User: The target is a DUF7742 domain-containing protein from Paracoccaceae, possibly just one domain of it: MRTITHADVVRVARSVMRVPEPCVRAEISRYLAQAHAADLYRKRFGRIHPFWGNGSLGGAVPHLPAGCMEHSLSSPAYLRAIASVIEAVLDWRDRAE

The starting design is this antibody Fv: VH: EVQLVESGGGLVQPGGSLRLSCAASGFTFDDGEHHWVRQAPGKGLEWVARIDLEDGTTRYADSVKGRFTISADTSKNTAYLQMNSLRAEDTAVYYCAKATPDDDDSPDPVWGQGTLVTVSS VL: DIQMTQSPSSLSASVGDRVTITCRASQDISLYGFSFLAWYQQKPGKAPKLLIYWTDELQSGVPSRFSGSGSGTDFTLTISSLQPEDFATYYCQQGLFKKDTFGQGTKVEIK

Modelled complex:
Amino acid sequence: MRTITHADVVRVARSVMRVPEPCVRAEISRYLAQAHAADLYRKRFGRIHPFWGNGSLGGAVPHLPAGCMEHSLSSPAYLRAIASVIEAVLDWRDRAE
Amino acid sequence: EVQLVESGGGLVQPGGSLRLSCAASGFTFDDGEHHWVRQAPGKGLEWVARIDLEDGTTRYADSVKGRFTISADTSKNTAYLQMNSLRAEDTAVYYCAKATPDDDDSPDPVWGQGTLVTVSS
Amino acid sequence: DIQMTQSPSSLSASVGDRVTITCRASQDISLYGFSFLAWYQQKPGKAPKLLIYWTDELQSGVPSRFSGSGSGTDFTLTISSLQPEDFATYYCQQGLFKKDTFGQGTKVEIK
């Protein structure tokens, strides 16, 4: 999987803020898996995935409103979303591959 | 034009060693996957190894793990397969294969012509 | 590890025939509803050529008579109207998970 940037974490966190709490982790895990598959698709076949992008985590997120600014870290909901993304990334890295 | 050229094949005795080279030309050698795939005479394709040029991660088929080492030298646009403790069942034509991932209309995944390795007394 | 089994091992056909080759994985190779399988063509003395990737995506320059389908464990390559240049050996491949695996091949011969 490609290097995960701060911008990737922000984009996933924003995308899951309206996701019901019990579904948040599954949604983030789905984006991680899709980003991984898109990275292999790019590296194996020389093609960018038409739906999942170029293998970046942020590129796998399909439905982010245009022009949205980063939410404040003082927002408890946004901070919880960020934390959920970070935990999912750590769990993904422990499973690596 | 994009090309891969294998070299280093030949006749070797069981227990011996060989190093295969896969020289790339016509594309950037800093991303994507390099693969080695072999084909014993009259048999099918067998994947041998791959290296991810982005992070250096390697993977091997169980049949060669511990005996073969894949590597790459980006300054020479060349990938290598170091083959140690060779056995008769390693006799095959060895192909290298690569795709270069980028945003351009990349060429198809490229295969070399193959280099023959014969392991025999 | 994932085993890939092709069927048939060989077949004889005439120009214009519809040819179907199957590939079965020993376990589900899907990821969130998408299956990651490639098909290659190999002629004697030549390196393999990619025909189809991502189960059903046609590689650039490959004739539209080639098509792929399938999901989960069962995959199919179809040649809708066999041409003289299609007599070759065909391989399926998976490689999404850890190790790559080729099927044993299917030889398509002239009748």

How does it sit?

Advisor: It meets a largely helical surface with both basic and hydrophobic parts. VH D31, E33, D52 and E54 form salt bridges across the target's R2, R42, K43 and R44, and VL D100 also pairs with R44. VL Y32, F34, F36, Y53 and W54 cover a patch that includes the target's A33, A37, Y41, F45 and W52.

Numbering is sequential along each chain, and residues without a VH or VL label belong to the target. All structures and outcomes here are computed, and none has been measured.

User: What happens with VH P to G at position 107 and VL G to F at position 95?

Advisor: This variant outperforms the start in silico by a wide margin and becomes the incumbent. VL G95 only grazes R44, whereas the phenylalanine rests against L40 and F45, plausibly filling a hydrophobic gap. VH position 107 goes from no lasting contact to brushing F45 and G46, and VH E33 gains a backbone hydrogen bond and a salt bridge with K43. Neither edit can be credited alone.

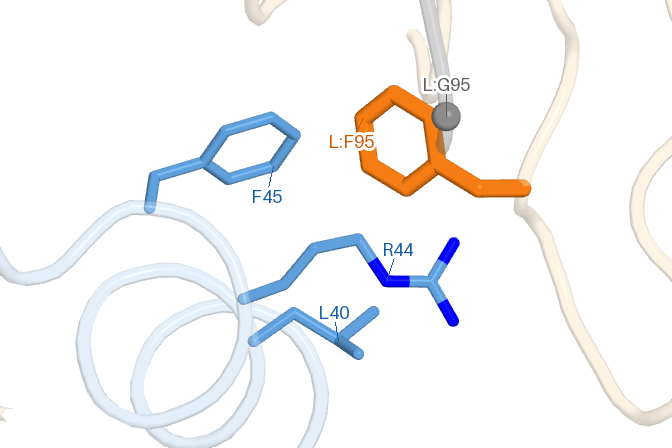
VL G to F at position 95 near L40, R44 and F45, with the old side chain gray, the new one orange and target residues blue. The close-ups each come from a single predicted structure, whose polar contacts are dashed; the text follows the consensus of the predictions, so the two can differ.

User: What about VH D to Q at position 108 with VL E to K at position 57?

Advisor: The pair is expected to reduce affinity sharply. VH D108 has a salt bridge with R47 that neutral glutamine cannot keep. VL E57 lies against Y41 and hydrogen-bonds to it, while lysine hardly reaches it. Both edits make the binder more positive, which probably suits this basic region poorly.

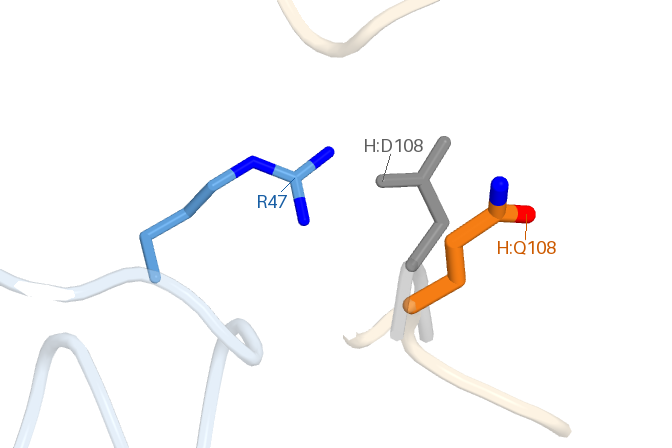
VH D to Q at position 108, beside R47.

User: Suppose VL takes L to Y at position 31, F to P at position 34 and F to K at position 95.

Advisor: That variant badly underperforms the incumbent in silico. The pose shifts, and VL Y31 meets A33, H36 and A37 where leucine meets A33 and W92. Proline gives up VL F34's contacts with A33, Q34, A37 and W52. VL K95 hydrogen-bonds with R44 but leaves L40, so lost hydrophobic packing is a likely cost.

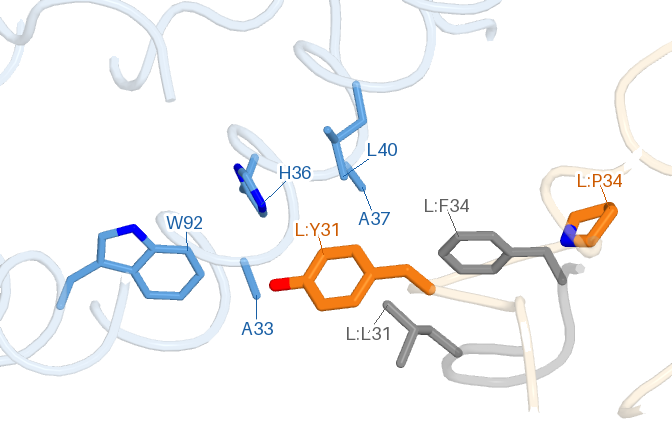
VL L to Y at position 31 and F to P at position 34 near A33, H36, A37, L40 and W92, with the old binder laid onto the new pose.

User: And VH P to M at position 109 alone?

Advisor: Predicted binding is essentially unchanged, so the incumbent stays. Proline sits against F45, while methionine only skims R44. The VH D108 salt bridge with R47 disappears as the backbone of VH G107 gains a hydrogen bond to that arginine, which may compensate.

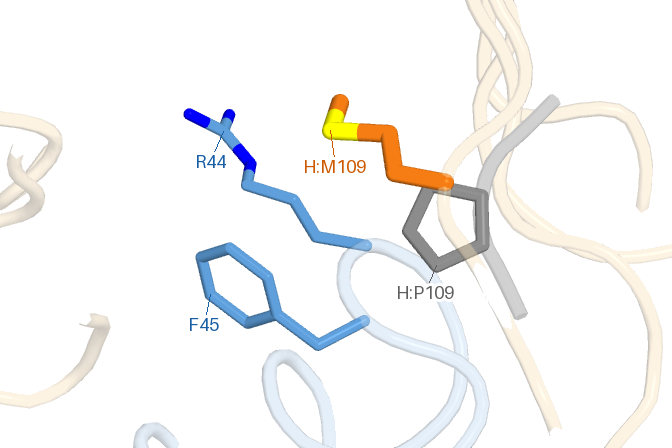
VH P to M at position 109, near R44 and F45.

User: How do VL L to G at position 31, Y to W at position 32 and F to N at position 97 fare?

Advisor: They are expected to hurt greatly, and the variant has no dependable modelled pose. In the incumbent, VL L31 touches A33 and W92, VL Y32 lies along S29, R30 and A33, and VL F97 nestles among H36, W92, R95 and A96. Glycine and asparagine would remove much of the nonpolar surface around W92.

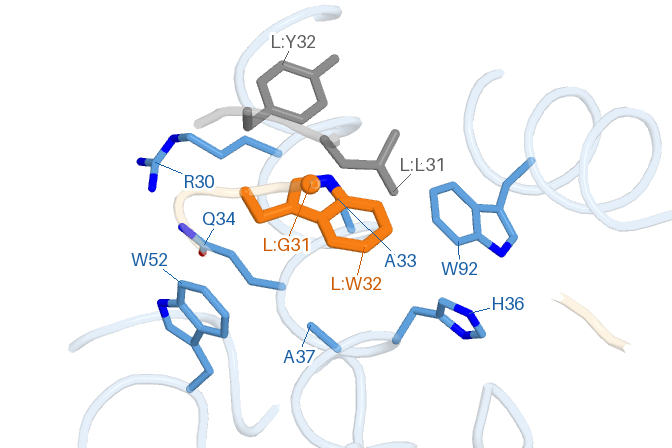
VL Y to W at position 32 and L to G at position 31, near R30, A33, H36, W52 and W92.

User: What if VH has G to P at position 107, and VL has E to Q at position 57 and F to L at position 95?

Advisor: Affinity is predicted to fall steeply. No reliable pose emerges, so only the old contacts offer clues. The edits restore a rigid proline near F45 and G46, neutralize the VL partner of Y41, and shrink the side chain against L40 and F45. Any of these could contribute.

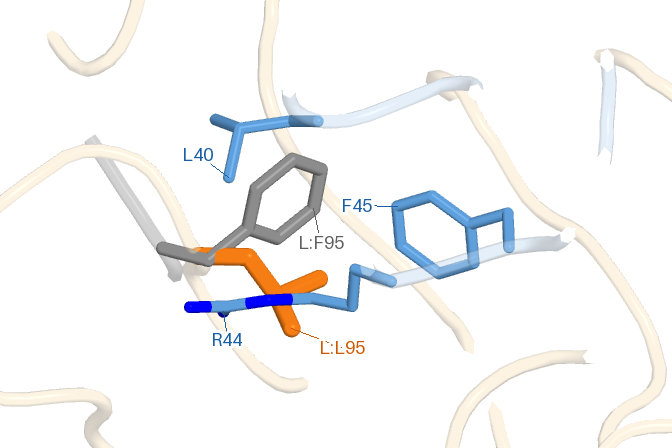
VL F to L at position 95 near L40, R44 and F45, with the variant laid onto the earlier design's pose.

User: Consider VH G to S at position 32 and T to V at position 100, with VL F to Q at position 95.

Advisor: In silico this underperforms heavily, with its placement uncertain. VH G32 and T100 make only glancing contact with K43 and G46, respectively. VL F95 has the more substantial role, and polar glutamine seems a poor match for L40 and F45, though the VH edits may matter too.

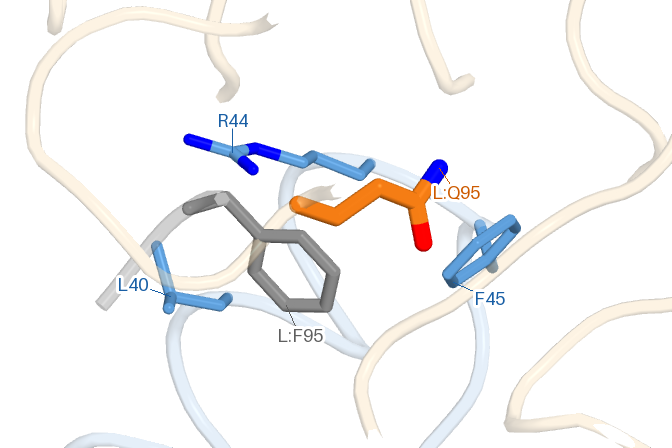
VL F to Q at position 95, near L40, R44 and F45.

User: What does VL F to K at position 97 do by itself?

Advisor: It is expected to reduce affinity greatly. The ring's contacts with H36, W92, R95 and A96 all vanish, and lysine finds no stable partner. New salt bridges elsewhere, including VL K98 with the target's E97, do not make up for it. Since this edit stands alone, it points to VL F97 as an anchor, probably through its broad nonpolar face.

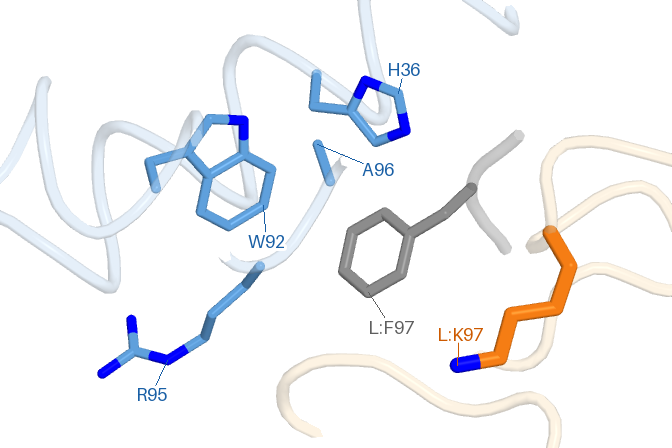
VL F to K at position 97, near H36, W92, R95 and A96.

User: How about VH E to D at position 54 and VL L to N at position 96?

Advisor: A large loss is predicted, and the model cannot place the binder with confidence. VH E54 forms salt bridges with R2 and R42, which the shorter aspartate may struggle to reach. VL L96 hydrogen-bonds to H36 through its backbone, so any harm from asparagine might come from altered loop shape.

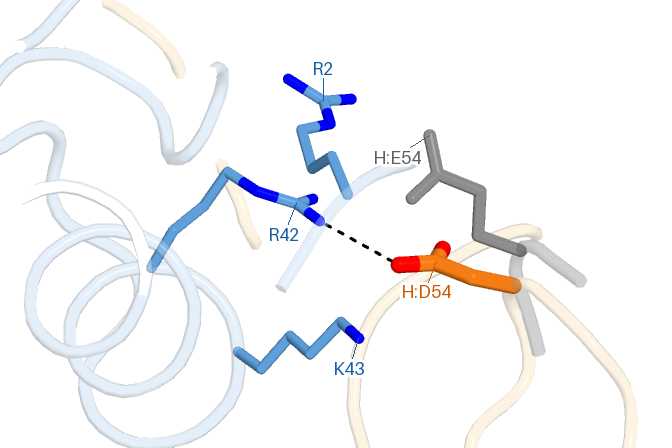
VH E to D at position 54, near R2, R42 and K43.

User: Take VH E to R at position 33 and G to K at position 107, plus VL L to F at position 31.

Advisor: These are expected to hurt severely, leaving no trustworthy pose. VH E33 pairs with K43 and R44, so arginine would plausibly turn attraction into repulsion. Lysine adds bulk and positive charge near F45 and G46, and phenylalanine enlarges the side chain beside A33 and W92. Their separate effects are unknown.

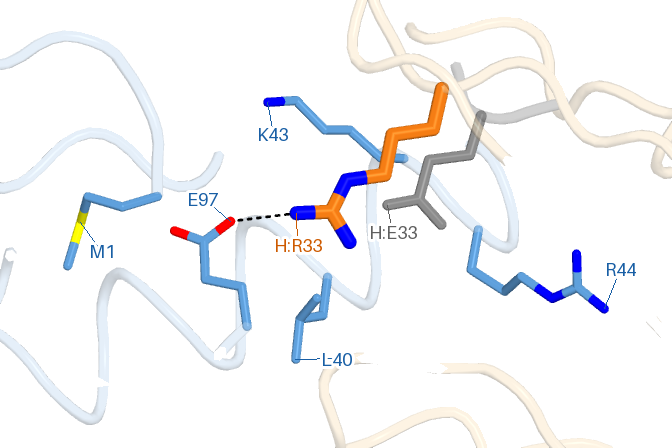
VH E to R at position 33, near L40, K43, R44 and the target's E97.

User: What comes of VL Y to F at position 32 and D to Y at position 100?

Advisor: The variant underperforms by a long way in silico. VL F32 keeps S29 and R30 but loses A33, while VL Y100 gives up the salt bridge with R44 and makes no lasting contact. The pose moves, and VH D31 and E33 lose salt bridges with R42 and K43, suggesting a wider disruption of charge pairing.

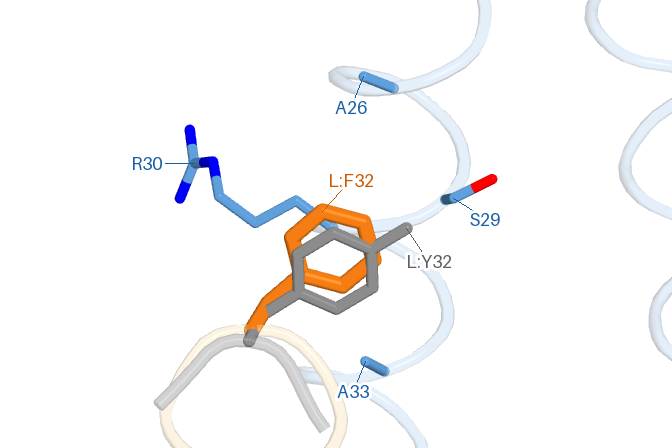
VL Y to F at position 32, near A26, S29, R30 and A33.

User: And VH D to Y at position 103 and S to P at position 106, with VL Y to H at position 53?

Advisor: Together they are expected to enhance affinity, making this the new incumbent. VH P106 leans against R47, where serine has no regular contact, and it may also stiffen the loop. VH position 103 has no stable contact before or after. VL H53, in the framework, keeps F45 but loses tyrosine's contacts with Y41 and R47, and the VH D108 salt bridge goes too. The contacts do not fully explain the gain.

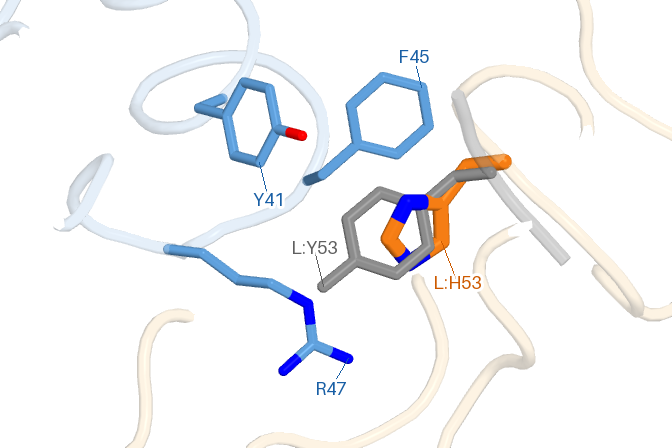
VL Y to H at position 53, near Y41, F45 and R47.

User: What about VH G to T at position 32 and VL Y to H at position 32?

Advisor: The variant performs about the same in silico, and the edits are not kept. Threonine lies against K43, which glycine only brushes. Histidine preserves tyrosine's contacts with S29, R30 and A33, so a smaller ring appears tolerable here.

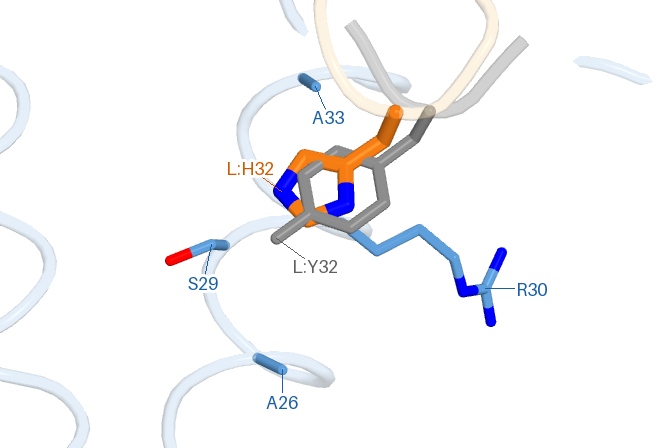
VL Y to H at position 32, near A26, S29, R30 and A33.

User: How do VL S to D at position 60 and F to E at position 97 compare?

Advisor: They are expected to hurt considerably. VL D60 gains a salt bridge with R47 that serine lacks, but glutamate at VL position 97 loses the contacts with H36, W92, R95 and A96. The backbone hydrogen bond from VL L96 to H36 also disappears. Alongside the lysine result, this suggests that neither charge replaces the ring.

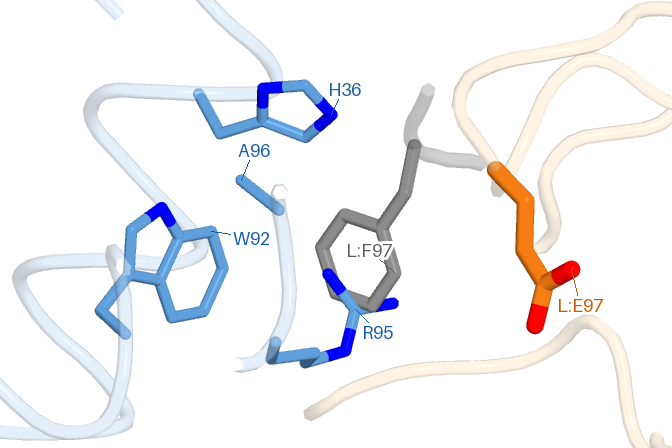
VL F to E at position 97, near H36, W92, R95 and A96.

User: Suppose VH takes Y to D at position 103, and VL takes Y to P at position 32 and F to N at position 95.

Advisor: Predicted affinity drops markedly, and no convincing pose is found. VH Y103 has no persistent contact to lose. Proline removes the ring along S29, R30 and A33, and asparagine removes the one against L40, R44 and F45, making the VL edits the likelier causes.

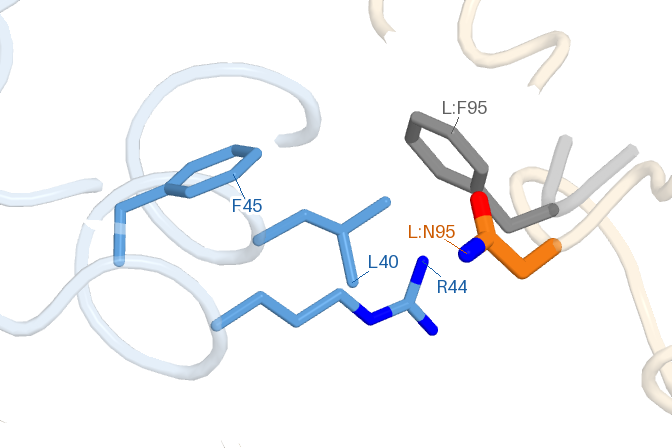
VL F to N at position 95, near L40, R44 and F45.

User: What does VH P to Q at position 101 do?

Advisor: It outperforms the incumbent in silico and takes its place. Proline merely grazes G46, whereas glutamine hydrogen-bonds to the backbone of R42 and K43 near the end of their helix. VH Y103 now settles against R42, G46 and R47, and VH E54 no longer sits close to the like-charged D39. The gain belongs to this edit, probably through both its hydrogen bonding and a repositioned loop.

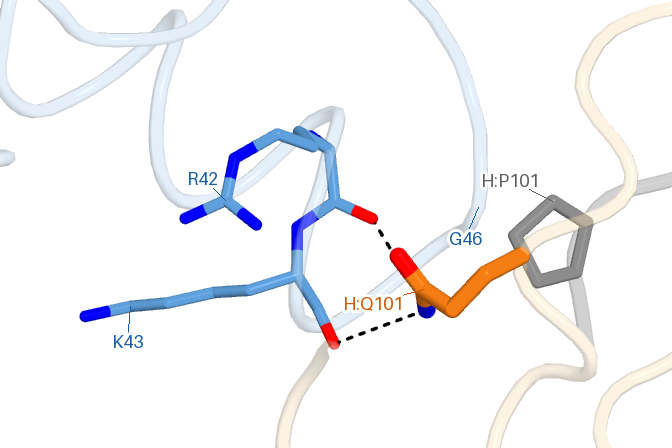
VH P to Q at position 101, near R42, K43 and G46.

User: And VL F to L at position 95 with F to Y at position 97?

Advisor: The combination is expected to reduce affinity substantially. VL L95 keeps R44 and F45 and adds a backbone hydrogen bond to R44, but loses L40. VL Y97 leaves the site formed by H36, W92, R95 and A96 and only skims R44. Even these conservative edits may spoil the fit, though their effects cannot be separated.

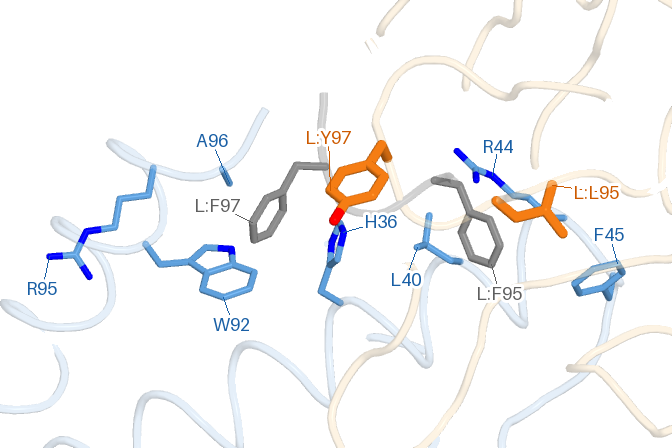
VL F to L at position 95 and F to Y at position 97, near H36, L40, R44, F45, W92, R95 and A96.

User: Which design is best overall?

Advisor: The incumbent carrying VH Q101, Y103, P106 and G107 with VL H53 and F95. It far outperforms the start in silico, and its interface is predicted with confidence.

Its sequence is: VH: EVQLVESGGGLVQPGGSLRLSCAASGFTFDDGEHHWVRQAPGKGLEWVARIDLEDGTTRYADSVKGRFTISADTSKNTAYLQMNSLRAEDTAVYYCAKATQDYDDPGDPVWGQGTLVTVSS VL: DIQMTQSPSSLSASVGDRVTITCRASQDISLYGFSFLAWYQQKPGKAPKLLIHWTDELQSGVPSRFSGSGSGTDFTLTISSLQPEDFATYYCQQFLFKKDTFGQGTKVEIK

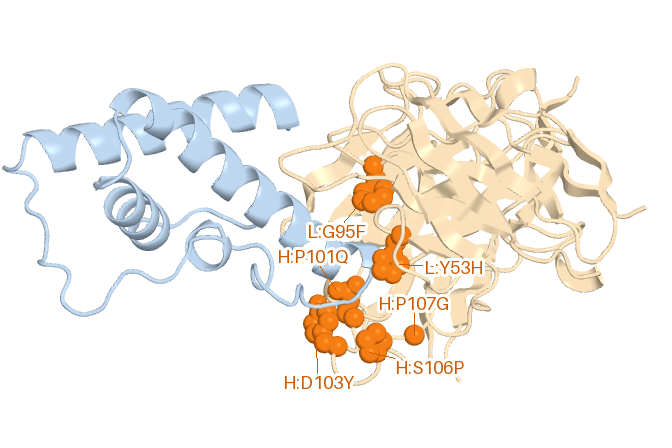
The final complex, with the target pale blue, the binder pale orange and side chains that differ from the start as orange spheres.

User: What does this target want from a binder?

Advisor: The predictions favor phenylalanine at VL position 97, against H36, W92, R95 and A96, and at VL position 95, against L40 and F45. The evidence is firmer for position 97, since position 95 never changes alone. Aromatic side chains at VL positions 32, 34, 36 and 54 extend the packing along the helix, with histidine apparently acceptable at 32.

Around R2, R42, K43 and R44, they favor acidic side chains at VH positions 31, 33, 52 and 54 and VL position 100. Glutamine at VH position 101 supplies hydrogen bonds to the target's backbone, with VH Y103 and P106 resting against R47.

They argue against charged or small polar replacements for the VL phenylalanines, and against removing acids or adding positive charge near the basic patch, though much of that evidence comes from combined edits. A new salt bridge is not predicted to make up for a lost aromatic anchor.